Q: What are the two sequences?

A: The target is a cell wall surface anchor family domain protein from Clostridioides difficile: MKNLSKKAVILSLSLVVVSPLVHKINAQDIEKNREVRYETRKANNLENMTMEEAFPDENFRKVICDKLSILDDGNPIGISQKAIIESTKGLTLGSKSIKNLSGINYFIGLENFSCRGNNLTSLDLSSNINLKELYCNENQLTSLDLSNNRELTTLHCGENNLTT

The starting binder is a nanobody, numbered sequentially along its chain: QVQLQESGGGLVQAGGSLRLSCAASGTLVSKNVMGWYRQAPGKQREWVAGITTDGDPAYADFVKGRFTISRDNAKNTVFLQMNSLKPEDTAVYYCNRIIAGSRGQLGPWGKGTQVTVSS

In silico complex, binder last:
Amino acid sequence: MKNLSKKAVILSLSLVVVSPLVHKINAQDIEKNREVRYETRKANNLENMTMEEAFPDENFRKVICDKLSILDDGNPIGISQKAIIESTKGLTLGSKSIKNLSGINYFIGLENFSCRGNNLTSLDLSSNINLKELYCNENQLTSLDLSNNRELTTLHCGENNLTT
Amino acid sequence: QVQLQESGGGLVQAGGSLRLSCAASGTLVSKNVMGWYRQAPGKQREWVAGITTDGDPAYADFVKGRFTISRDNAKNTVFLQMNSLKPEDTAVYYCNRIIAGSRGQLGPWGKGTQVTVSS
Repeated sequence: MKNLSKKAVILSLSLVVVSPLVHKINAQDIEKNREVRYETRKANNLENMTMEEAFPDENFRKVICDKLSILDDGNPIGISQKAIIESTKGLTLGSKSIKNLSGINYFIGLENFSCRGNNLTSLDLSSNINLKELYCNENQLTSLDLSNNRELTTLHCGENNLTT
Repeated sequence: QVQLQESGGGLVQAGGSLRLSCAASGTLVSKNVMGWYRQAPGKQREWVAGITTDGDPAYADFVKGRFTISRDNAKNTVFLQMNSLKPEDTAVYYCNRIIAGSRGQLGPWGKGTQVTVSS
């Protein structure tokens, strides 16, 4: 009986492969630069995105703008803001009525994350490979895939809808 | 009124070190994202480093681990430790309390502090 087990975490692995090829790009684009820029922004290029495009959830965006002193004025995110986002190690988003954490993928340096007490039904942390502490309790998550979060040492995921 | 006073610049040989200070008044460095910028003659002012209200640092790519931003909240002061200095680091260095989006509206600028790195 020596076995201080922990990590007794219910994990549900679901793999959804999404193909982005949906529409032909019109030649009106000056030699097709418009769609390439759009695809690049979606993949990993914050510098050409507005805050609204990078963080669609208004409540999430408001916390990020406040924490990082970024104006949500419709202008593209600058190089300093991108560097700050990518270098941020800790985020606390507790009780902010957040429904959608799209944009969390840009926080590639994140080590400590709390989204406790929000309205999340899904949570994609596959890009947050440095994550060490996660507090996602008190949401409505039905699954939680942490297969890419191999440095995780603290997990609080209670009070969700995870399958037993 | 927010005022920013940079100091600690000087003349140093390549490979040397300097520590810059930014004393703030009229605002708290602990409650703002603070940054260092530099401007070389004939060039645009460029961002060097930033520090969030939680103390998370960020750096421009050209820093490459040579500089460290920090702050002392009790002294209301931000620092930039610059090691392994190169002639291309020669510039006037400024601090600022606000990092706006692409609009570039930053708070008031101080007079800056000159850093000169001889080869």

Q: Where does it sit?

A: On the target's helical residues K67, L68, I79, S80, Q81, A83, I84 and S87, loop residues S69, I70, L71, T88 and K89, and strand residue G90. All structures and binding changes here are computed predictions, not observations.

Q: What happens to binding if we go with D54N/D56E/R103G?

A: Predicted binding gets weaker. In CDR2, D54 loses the charge behind its salt bridge with target K67, and D56, which hydrogen-bonds to the backbone of target K89, grows longer. CDR3's R103 has no steady contact to lose. The variant has no reliable placement, and blame cannot be divided.

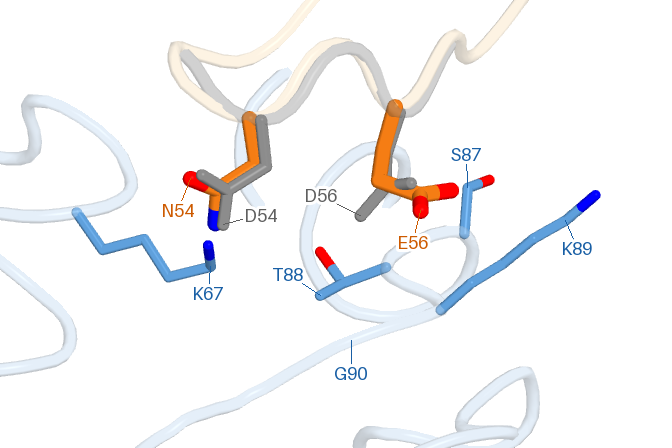
D54N and D56E on the parent's pose near target K67 and K89, with old side chains gray, new ones orange and target residues blue. Dashes in these pictures mark polar contacts in a single prediction; a bond that most other predictions lack is treated as absent in the text.

Q: Does V33T/R103A strengthen binding?

A: No, predicted binding is far weaker, with no settled pose. V33 in CDR1 rests against target L68 and S69. Threonine is similar in size but polar, which may spoil that packing, though R103A could contribute.

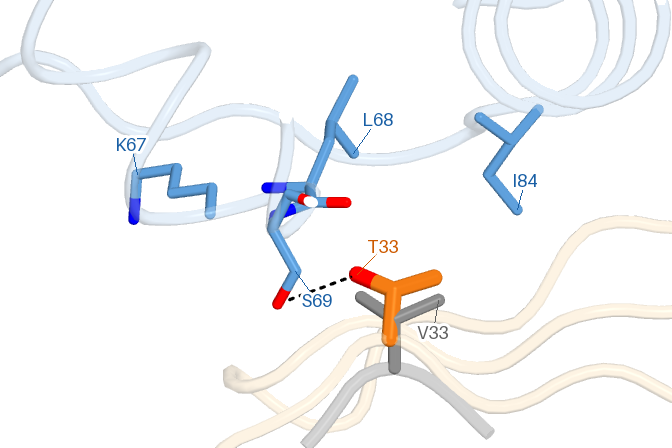
V33T near target L68 and S69.

Q: Does D54T/P57K improve binding?

A: No, it makes predicted binding worse and the pose uncertain. Threonine cannot form the salt bridge with target K67, a plausible cost. P57 in CDR2 only grazes target S87.

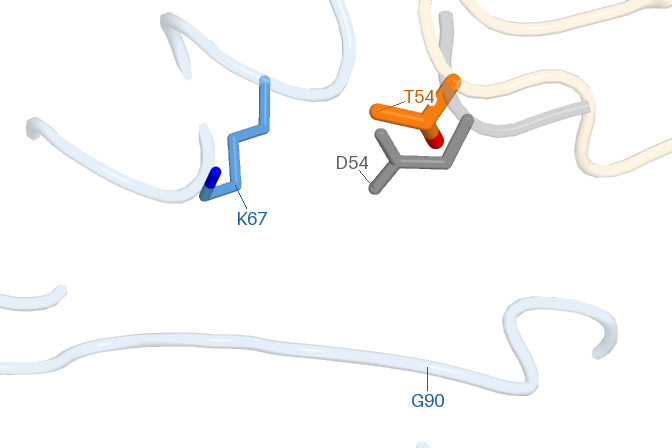
D54T near target K67 and G90.

Q: Tell me whether I98L/G101S/G104S binds better or worse than the parent sequence.

A: Better, by prediction, so it becomes the parent sequence. All three lie in CDR3. L98 packs against target I84, a hydrophobic contact I98 lacks. S101 hydrogen-bonds to target D73, where glycine has no hydroxyl to offer, and S104 brushes target L71 and D73. Framework W47 gains target I79, while D56 loses target T88. No substitution earns the credit alone.

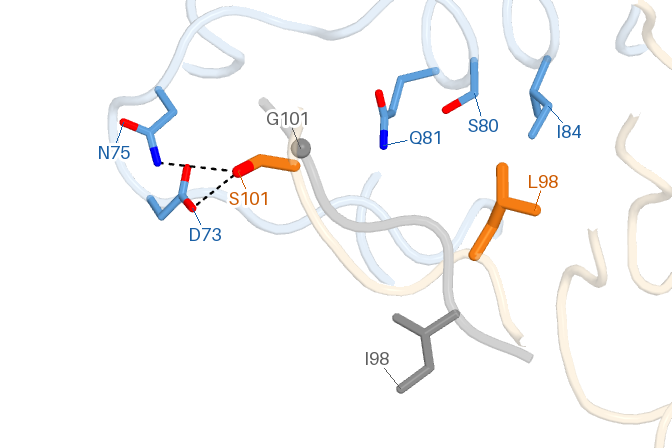
I98L and G101S near target I84 and D73.

Q: What happens with V33Y/S101H?

A: Predicted binding gets much weaker, and no convincing pose emerges. Tyrosine may be too bulky beside target L68 and S69, and histidine replaces the serine bonded to target D73.

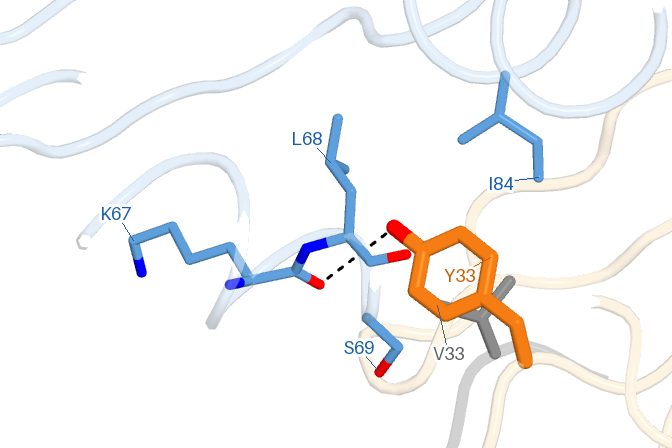
V33Y near target L68 and S69.

Q: Does L98I/S102M strengthen binding?

A: No, it is predicted to weaken, and the binder shifts. Isoleucine branches nearer the backbone than leucine and loses the packing with target I84. M102 gives up serine's hydrogen bond to the backbone of target P76 and finds no lasting replacement.

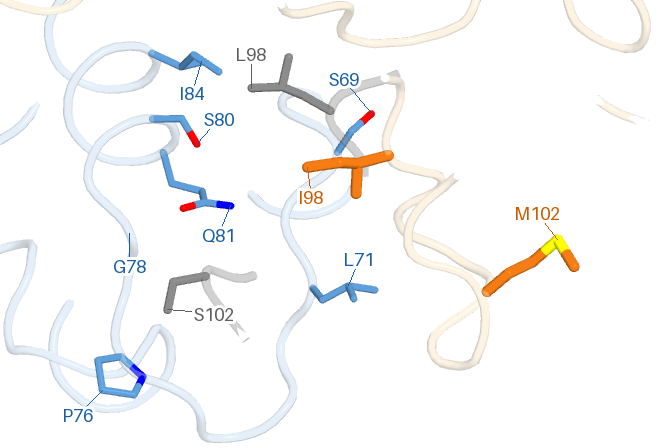
L98I and S102M near target I84 and P76.

Q: Does T53N/D54L/D56N improve binding?

A: No, predicted binding is far worse, without a trustworthy pose. T53 only skims target K67, but the other substitutions remove the negative charges beside target K67 and K89, which probably matters more.

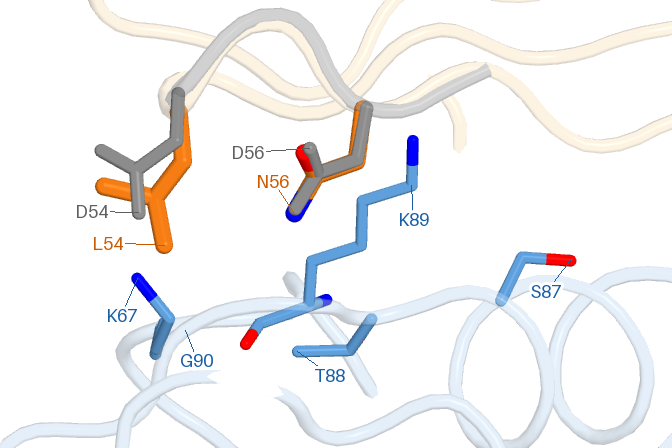
D54L and D56N on the parent's pose near target K67 and K89.

Q: Is D56Q/A58I better or worse than the parent sequence?

A: Far worse, as modelled, and the placement is unresolved. Glutamine puts a longer, neutral side chain at target K89. A58 in CDR2 lies against target A83 and I84, where isoleucine may not fit.

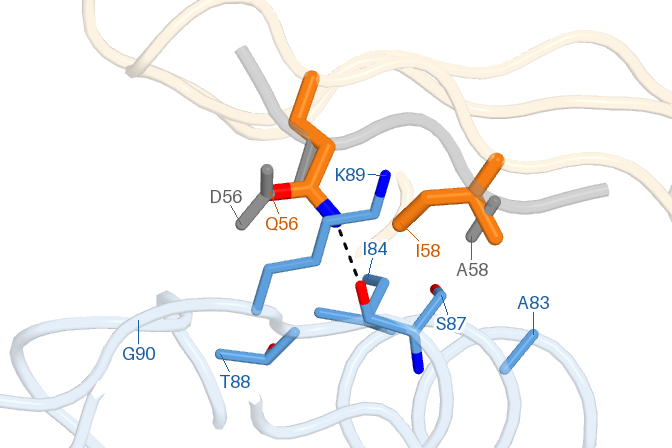
D56Q and A58I near target K89, A83 and I84.

Q: What happens if we go with D56H/S101T?

A: Predicted binding falls sharply. H56 loses both the hydrogen bond and the packing with target K89. T101 keeps a hydroxyl but merely brushes target D73 and its neighbours instead of bonding.

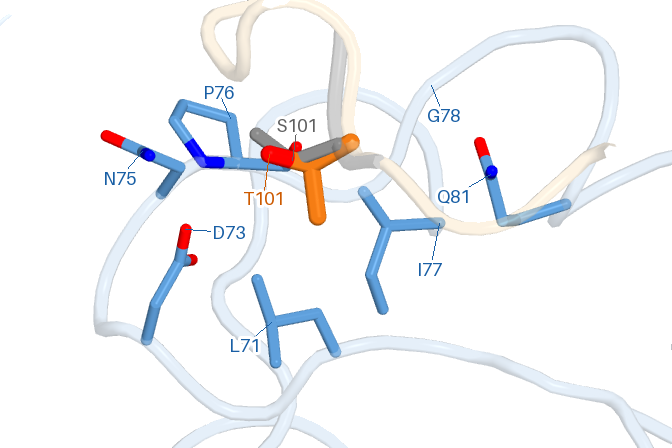
S101T near target D73 and Q81, with the old binder laid onto the new pose.

Q: Does D56M/Y59N strengthen binding?

A: No, it is expected to be much weaker, with no dependable pose. Methionine's side chain cannot replace aspartate's hydrogen bond to target K89. Y59 in CDR2 has little contact with target A83, but might support the binder's own fold.

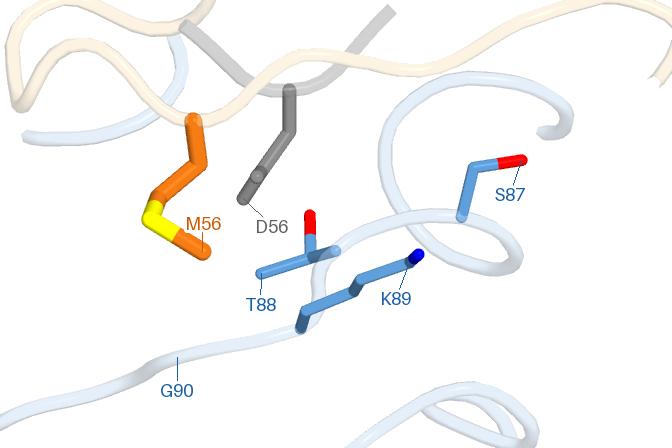
D56M near target T88 and K89.

Q: Does S101G/S102R/G107E improve binding?

A: No, it is predicted to be roughly neutral, so the parent sequence stays. The hydrogen bonds to target D73 and P76 go, as does W47's contact with target I79. R102 packs against target N75, perhaps compensating, while position 107 stays uninvolved.

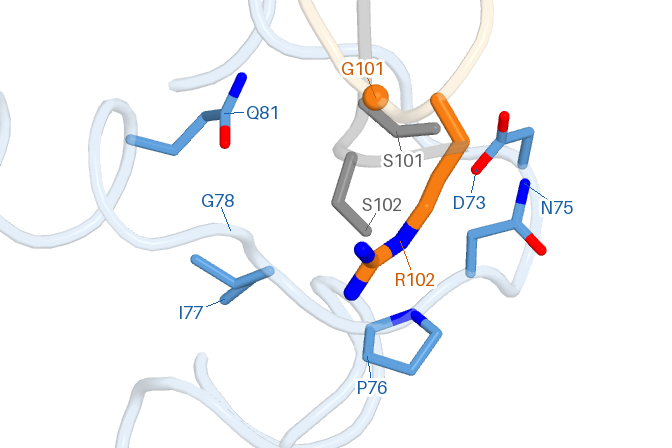
S101G and S102R near target D73, N75 and P76.

Q: Tell me whether P57K/Q105P binds better or worse.

A: Better, in the prediction, and it is the new parent sequence. K57 grazes target S87 just as proline does, and CDR3 position 105 makes no steady contact either way. D56 regains target T88, but the contacts explain little; proline might stiffen CDR3. P57K's earlier setback may therefore owe more to D54T.

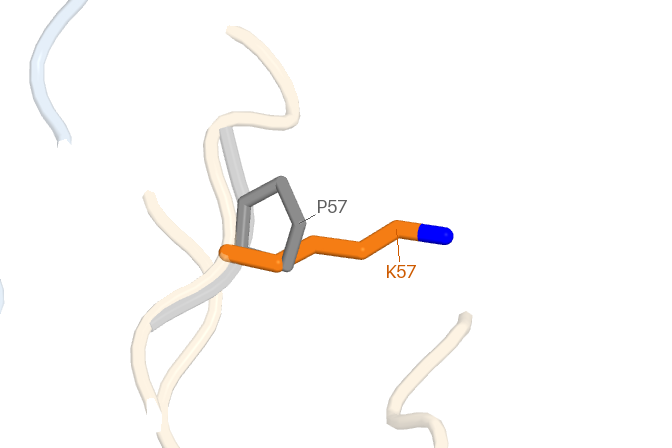
P57K, with no target residue close enough to be drawn.

Q: What happens with S101G/L106P?

A: Predicted binding improves, and both substitutions carry forward. S101 by now only skims target D73 and Q81, whereas G101 hydrogen-bonds through its backbone to target S80. L98 and A100 gain backbone hydrogen bonds to target S69 and L71 respectively, and T52 packs against target I84. Position 106 remains without steady contact. Since S101G also appears in a neutral variant, the prolines may help shape this fit.

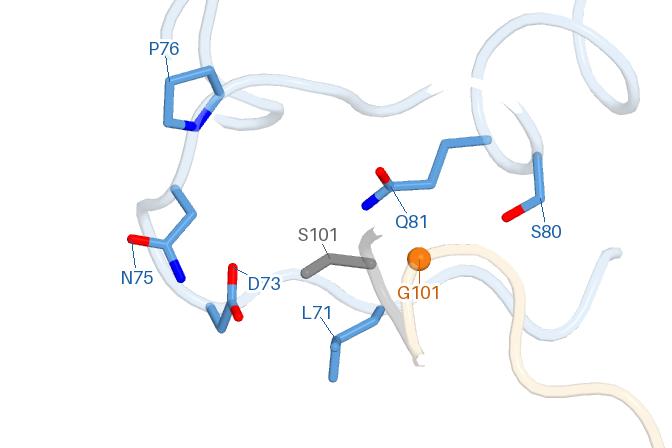
S101G near target S80 and Q81.

Q: Does K57S/A100Y strengthen binding?

A: No, predicted binding is far weaker. Position 57 still only grazes target S87. A100 nestles against target I70, S80 and Q81, pairing its backbone with target S69 and L71. Tyrosine, probably too large, only packs against target L71. The binder shifts, and L98 loses its bond to target S69.

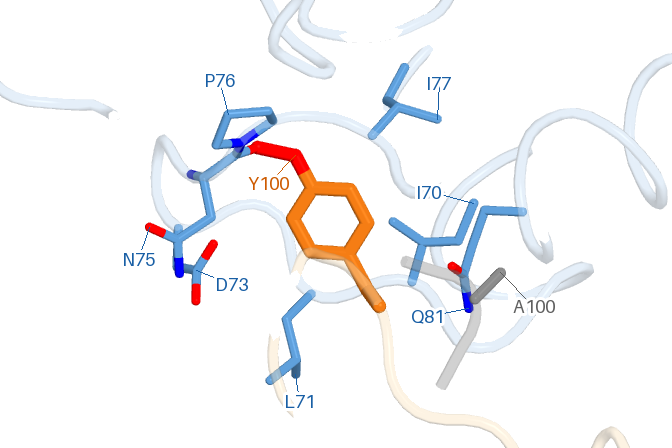
A100Y near target I70, L71 and Q81, with the old binder laid onto the new pose.

Q: Does D56N/L98I/P106L improve binding?

A: No, it is predicted to be much worse. N56 keeps the hydrogen bond to target K89 but loses the packing there. I98 gives up its bond to target S69 and barely reaches target I84, while L106 makes no steady contact. The pose moves, undoing A100's backbone pairing and T52's packing.

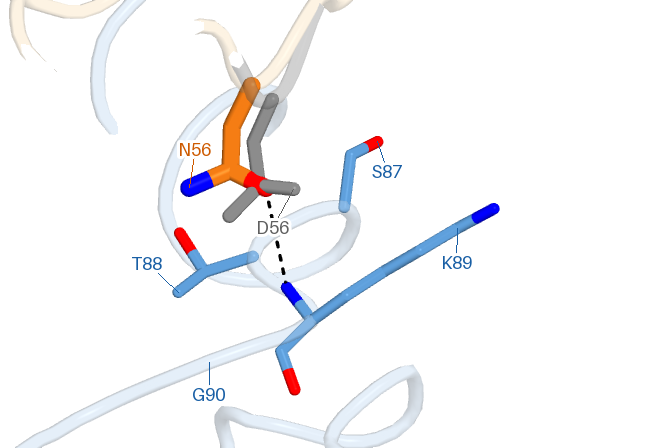
D56N near target T88 and K89.

Q: Is Y59D/I99S better or worse than the parent sequence?

A: Far worse, by prediction, with no clear pose. Serine removes the hydrophobic bulk that I99 sets against target L71, and aspartate puts a charge near target A83. Either could be responsible.

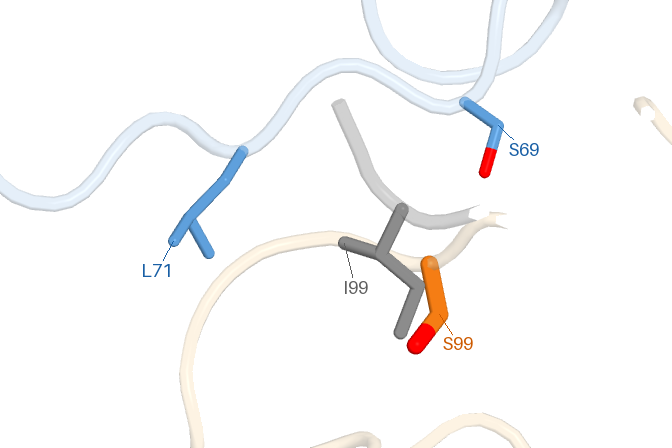
I99S on the parent's pose near target S69 and L71.

Q: Which design is best overall?

A: The one carrying P57K/I98L/G104S/Q105P/L106P, with position 101 back at glycine. It is predicted to bind far better than the start, with a confidently modelled interface: QVQLQESGGGLVQAGGSLRLSCAASGTLVSKNVMGWYRQAPGKQREWVAGITTDGDKAYADFVKGRFTISRDNAKNTVFLQMNSLKPEDTAVYYCNRLIAGSRSPPGPWGKGTQVTVSS

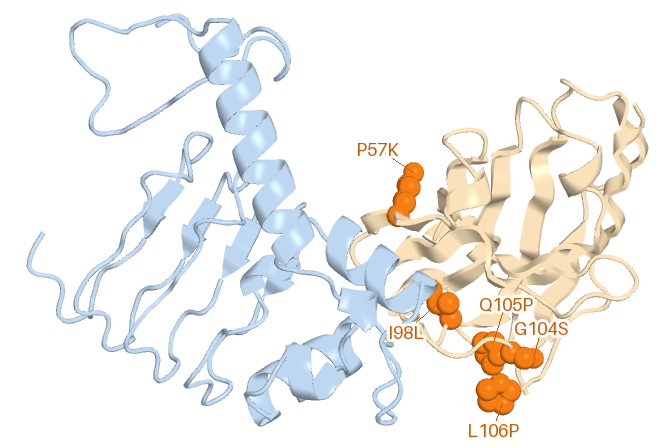
The final complex, target pale blue and binder pale orange, with side chains that differ from the start as orange spheres.

Q: What does this target want from a binder?

A: The predictions favor a CDR3 whose backbone hydrogen-bonds to target S69, L71 and S80. That goes with leucine at 98 against target I84, hydrophobic I99 against target L71, and small residues at 100 and 101. Prolines at 105 and 106 may help indirectly.

Around this, they favor compact, nonpolar V33 at target L68 and S69, aromatic W47 over target I79, S80 and A83, T52 and small A58 at target I84, and aspartate at 56 for target T88 and K89. Every variant replacing D56 or D54 fares worse, although D54's salt bridge is not among the final contacts.

They argue against bulk at 33, 58 or 100, isoleucine at 98, and polar replacements at 33 or 99. Because every variant combines substitutions, each preference remains an inference.